Q: The target is a DUF1893 domain-containing protein from Chloroflexota: MYTDMFSAFLASDDTLRIYQDETLIFSSQKDQLLPLLEYITDYGSEQQPVTLFDKIMGNAAALLAIKATCREVYSPLGSELAIKTLEKFGIEYHLTEIVPYIQRPDGKGMCPMEKLSIGKEPEEFYQEIKTRIEANKK

The starting binder is a nanobody, with both chains numbered sequentially: QLQLVESGGGLVQAGGSLRLSCTASGSALALGWFRQGPGKEREFVAVIFRMSGITYYVDSVKGRFTISRDNAKNTLYLQMNSLKSEDTAVYYCAALRLTAGIIRNYWGKGTRVTVSS

A: Every structure and outcome here is predicted by computation rather than measured.

Q: What does R50W/I54T/T99Q/I103V do? Binder R50 grazes target E97, T99 has no steady partner, and I54 and I103 rest on target T96 and K55/I56, respectively.

A: Predicted affinity is essentially unchanged, so the starting design remains the current lead. Binder V103 keeps both partners and adds target T15, T54 still meets target T96, and W50 and Q99 stay peripheral. Gains and losses elsewhere may cancel.

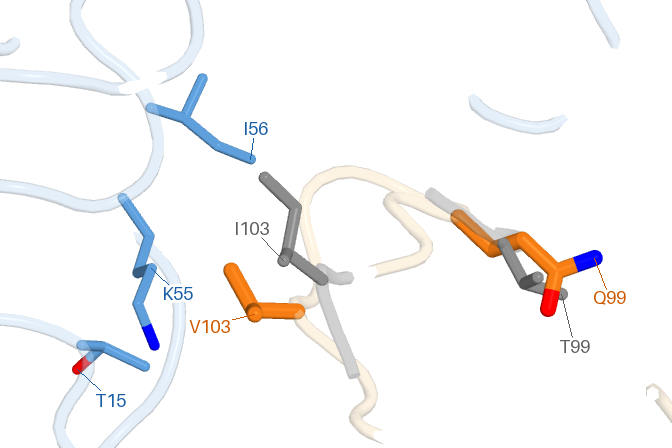
I103V and T99Q, with old side chains gray, new ones orange, and target T15, K55 and I56 blue. Here and below, any dashes link polar atoms that lie close in one sampled model; a bond that most other predictions lack is treated as absent in the text.

Q: What about F49Q/M51H/N105Y? Binder F49 lies against target L10, P76, T96 and E97. Binder M51 hydrogen-bonds to target E97, and binder N105 to the target backbone at L10 and S12.

A: Predicted affinity decreases sharply. The binder has no reliable placement, so new contacts cannot be read, and no single swap can be blamed.

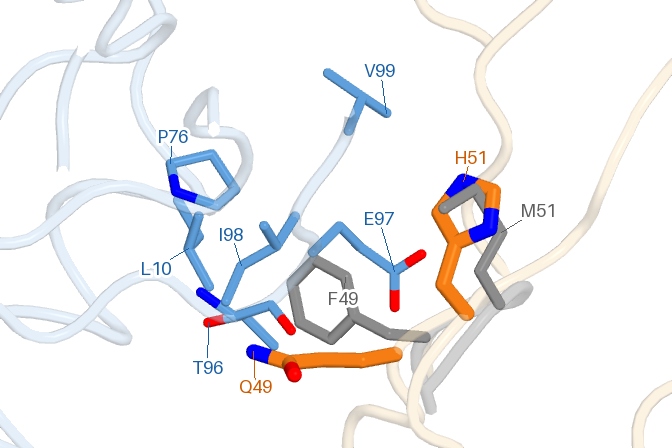
F49Q and M51H laid onto the earlier pose, with target L10, P76, T96 and E97.

Q: And F49H/I54T/I102Y? Besides F49, this changes the binder isoleucines touching target T96 and D31.

A: By the model, this variant is much less likely to bind, and its position is uncertain. Histidine may be too polar to replace phenylalanine, though the other swaps could contribute.

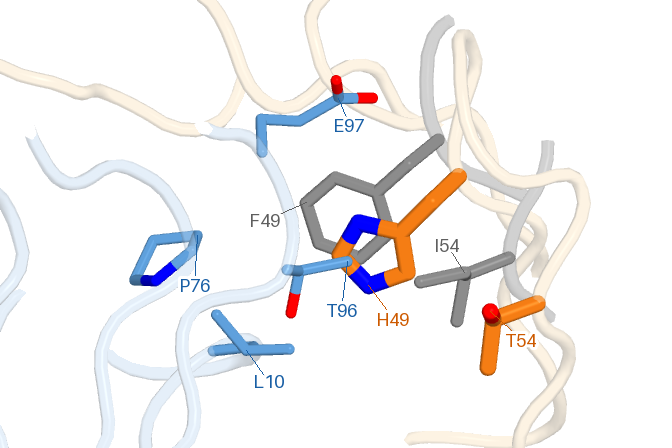
F49H and I54T beside target L10, P76, T96 and E97.

Q: F49N/I54N/I102Y/N105M alters those same contacts, plus binder N105's bonds to the target backbone. What happens?

A: The modelled interaction gets far weaker, with no dependable pose. Losing an aromatic ring and a hydrogen-bonding amide could both matter.

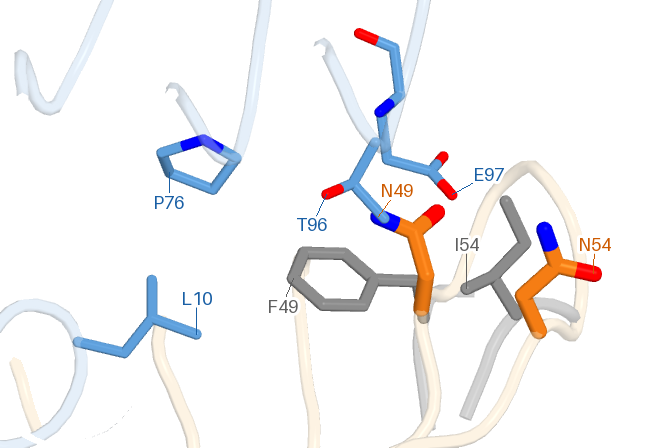
F49N and I54N overlaid on the earlier pose, near target L10, P76, T96 and E97.

Q: How does M51K/I54S/L98W/I103W fare? In order, the old residues contact target E97, rest on T96, brush I56/L77 and cover K55/I56.

A: Predicted affinity decreases. Binder K51 adds a hydrogen bond to target I98's backbone, and binder W98 meets target I56, L77 and I102. However, binder S54 only grazes target T96, and binder W103 trades target I56 for P76, which binder L96 loses. The bulky rings may disturb the fit despite adding contacts.

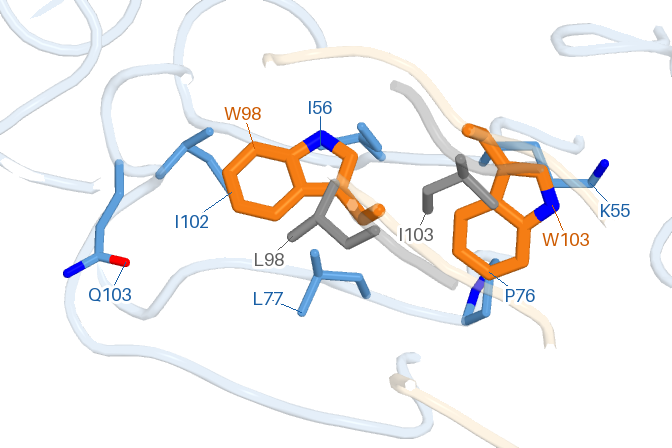
I103W and L98W with target K55, I56, P76 and L77.

Q: What of F49I/G101V/I103E/N105T? Binder G101 skims target I56 and P105, while the others hold the contacts already described.

A: Binding becomes far less likely by the model, which cannot settle on a placement. Among several possible causes, glutamate brings a charge to a position facing nonpolar target I56.

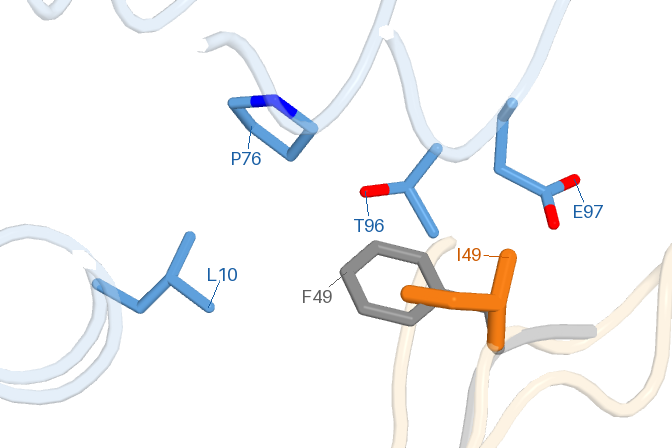
F49I placed on the earlier pose, with target L10, P76, T96 and E97.

Q: And F49M/R50K/M51K/R104K? The first three positions all reach target E97, and binder R104 forms a salt bridge with target D31.

A: There is a large decrease in predicted affinity, and no trustworthy pose. Both arginine swaps preserve charge, which perhaps points toward the other changes.

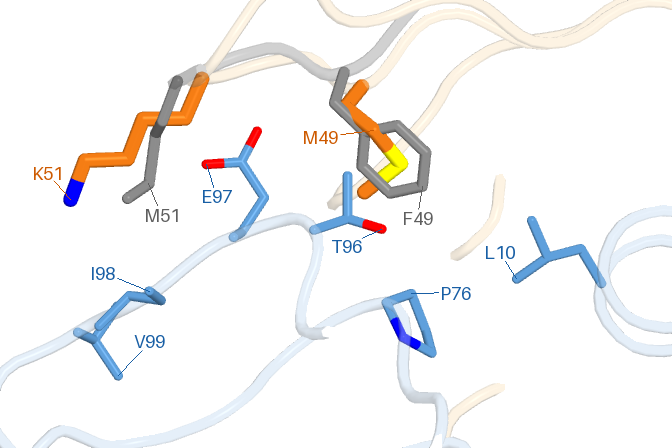
F49M and M51K near target L10, P76, T96 and E97.

Q: What does F49Y/S52R/R104H do? Alongside F49's packing and R104's salt bridge, it involves binder S52, which hydrogen-bonds to target E97.

A: The modelled interaction gets much weaker, leaving the contacts unresolved. Keeping an aromatic ring at binder position 49 is not enough in this combination.

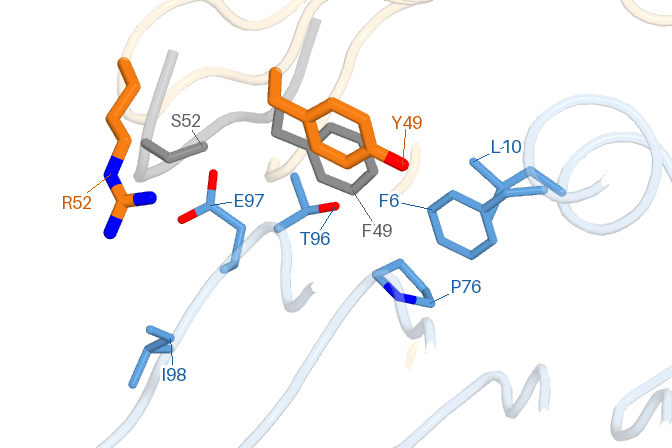
F49Y and S52R with target F6, L10, P76, T96 and E97.

Q: What about F49M alone, replacing the ring against target L10, P76, T96 and E97?

A: Predicted affinity decreases steeply, and the binder cannot be placed reliably. Methionine is also hydrophobic, so phenylalanine's flat, rigid shape probably matters. Its loss could explain the earlier F49 variants, without showing that their other swaps are harmless.

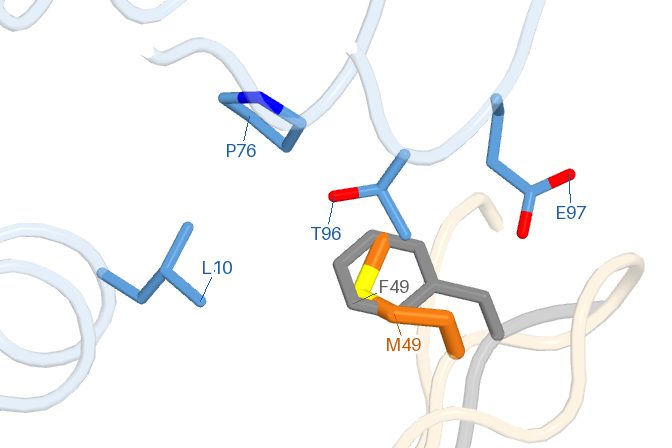
F49M beside target L10, P76, T96 and E97.

Q: How about A28S/L29N/T99W/I102K? Binder A28 and T99 lack steady partners, L29 sits against target P76, L77 and E97, and binder I102 against target D31.

A: Predicted affinity increases, and this becomes the current lead. Binder W99 now rests on target P105, while binder N29 and K102 make only glancing contacts. Tryptophan against proline is often favorable, and lysine may suit the acidic target D31, but neither effect is isolated.

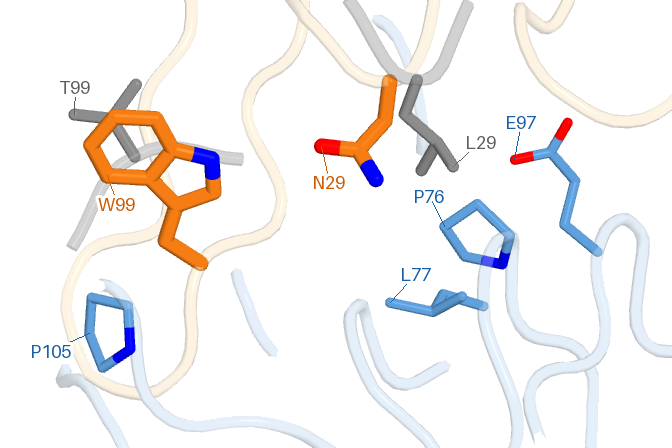
L29N and T99W with target P76, L77, E97 and P105.

Q: On that lead, what does A30G/I54N/G101Q do? Binder A30 has no steady contact, I54 rests on target T96, and binder G101 brushes target D31 and Q32.

A: The modelled interaction gets weaker. Binder N54 hydrogen-bonds to target T96's backbone and binder Q101 meets target P105. Binder M51 and S52 lose their packing against target E97, which may outweigh the gains.

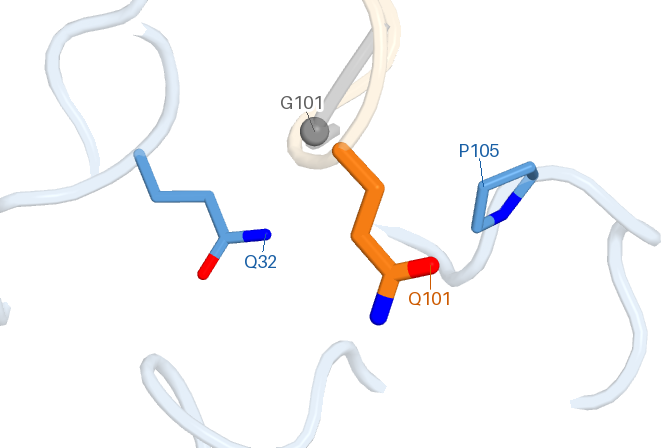
G101Q with target Q32 and P105.

Q: And G101Q by itself, at that glycine near target D31 and Q32?

A: Predicted affinity decreases greatly. Binder Q101 again lies against target P105, so the contacts don't explain the loss. In this pose, the loop may need glycine's small size or flexibility.

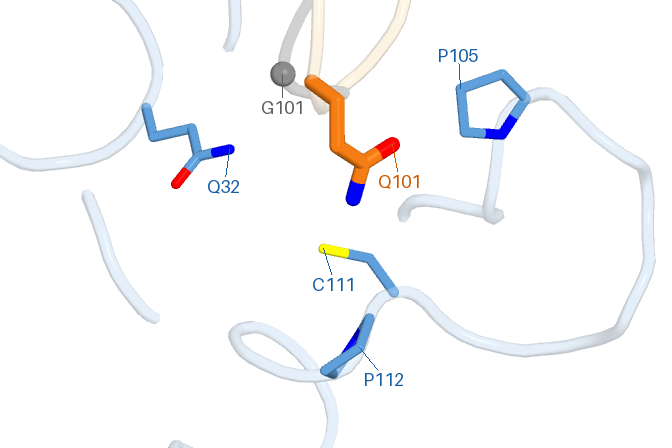
G101Q beside target Q32, P105, C111 and P112.

Q: What follows from I54Y/L98N/K102R/I103V? In order, the old residues touch target T96, span K55/I56/P76/L77, graze D31 and cover T15/K55/I56.

A: The model makes binding much less likely and offers no firm pose. Polar asparagine plausibly suits the largely nonpolar patch under binder L98 poorly, though it comes with three other swaps.

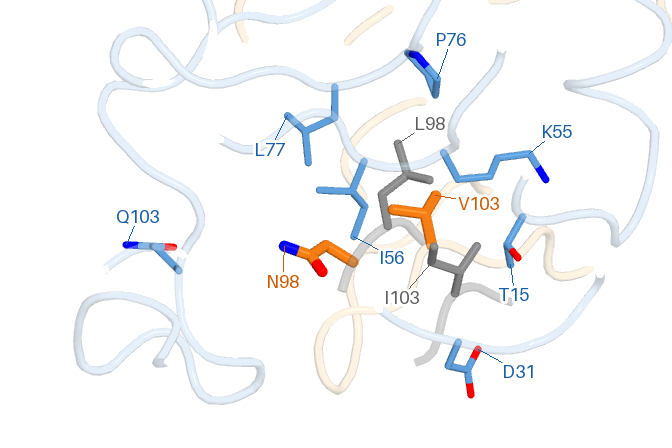
L98N and I103V with target T15, K55, I56, P76 and L77.

Q: And N29K/L96V/L98I/N105Y? Binder N29 skims target L77/E97, and binder L96 skims target L10. Binder L98 covers that patch, and N105 bonds to target S12's backbone.

A: The modelled interaction becomes far weaker, with placement again uncertain. Altered branching at binder position 98 or loss of the N105 amide could be responsible.

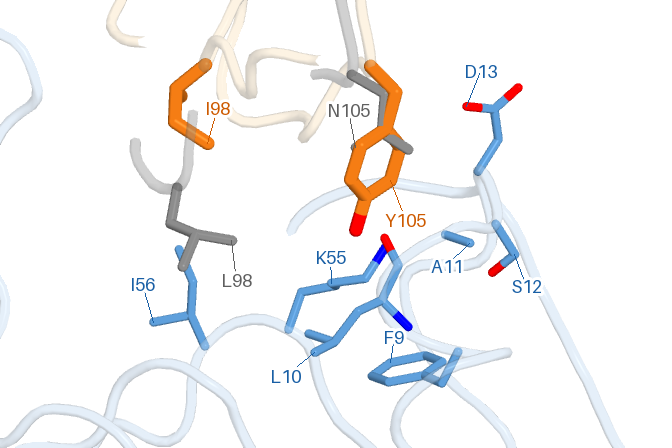
L98I and N105Y laid onto the earlier pose, near target L10, S12, K55 and I56.

Q: What about R50L/I54N/G101Q? The old residues respectively graze target E97, rest on T96 and brush D31/Q32.

A: Predicted affinity increases greatly, making this the current lead. The pose shifts: binder N54 hydrogen-bonds to target E97, while binder L50 has no steady partner and Q101 makes only light contact. Binder framework residues F34, R42 and F44 gain contacts with target L10, A11 and S7, respectively, and binder F49 leaves target P76 and T96.

Since I54N/G101Q loses ground when paired with A30G, R50L may enable a pose that accommodates them, but it is never tested alone.

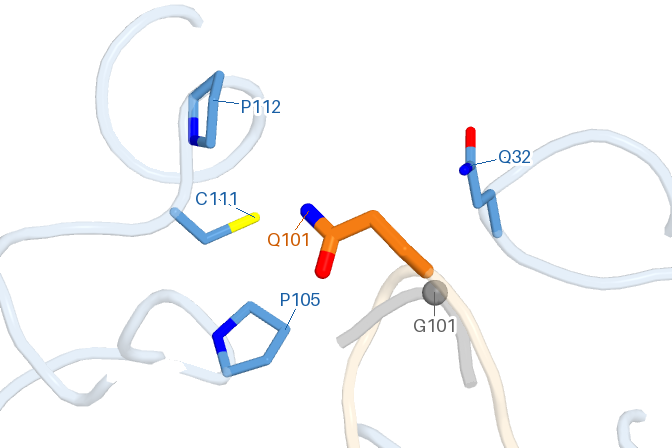
G101Q near target Q32, P105, C111 and P112.

Q: What does I103V do on this lead? Binder I103 lies against target T15, K55 and I56, with a backbone hydrogen bond to target D31.

A: The modelled interaction gets stronger, and the swap is kept. Binder V103 retains all those contacts except target T15. The smaller side chain may fit the shifted pose better; earlier variants containing it show no gain, but carry other swaps too.

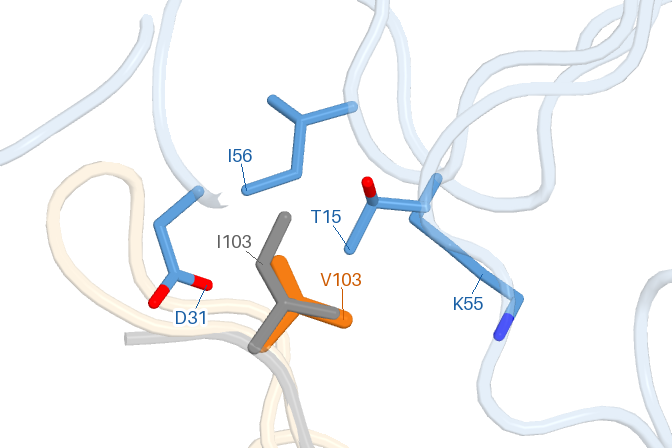
I103V with target T15, D31, K55 and I56.

Q: Which design is best overall?

A: The one carrying A28S/L29N/R50L/I54N/T99W/G101Q/I102K/I103V, with a confidently modelled interface and far higher predicted affinity than the start: QLQLVESGGGLVQAGGSLRLSCTASGSSNALGWFRQGPGKEREFVAVIFLMSGNTYYVDSVKGRFTISRDNAKNTLYLQMNSLKSEDTAVYYCAALRLWAQKVRNYWGKGTRVTVSS

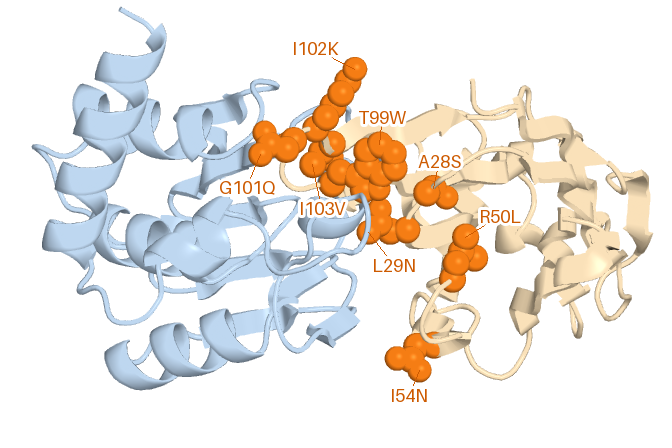
The final complex, with the target pale blue, the binder pale orange and side chains that differ from the start as orange spheres.

Q: What does this target want from a binder?

A: The predictions favor hydrogen-bond donors around target E97, supplied by binder S52, N54 and Y56. They favor moderately sized nonpolar side chains, binder L98 and V103, over target K55, I56, P76 and L77, with binder W99 against target P105.

Binder aromatics F34, F44 and W107 cover the target helix around S7, L10 and A11. Binder N105 bonds to the target backbone at L10 and S12, while binder Q101 and the V103 backbone bond to target Q32 and D31, respectively.

The predictions also favor keeping binder F49, since every variant replacing it fares far worse, although all precede the pose shift. They argue against G101Q alone and, less certainly because the swaps come in groups, against replacing N105 or putting bulky or polar side chains at binder positions 98 and 103.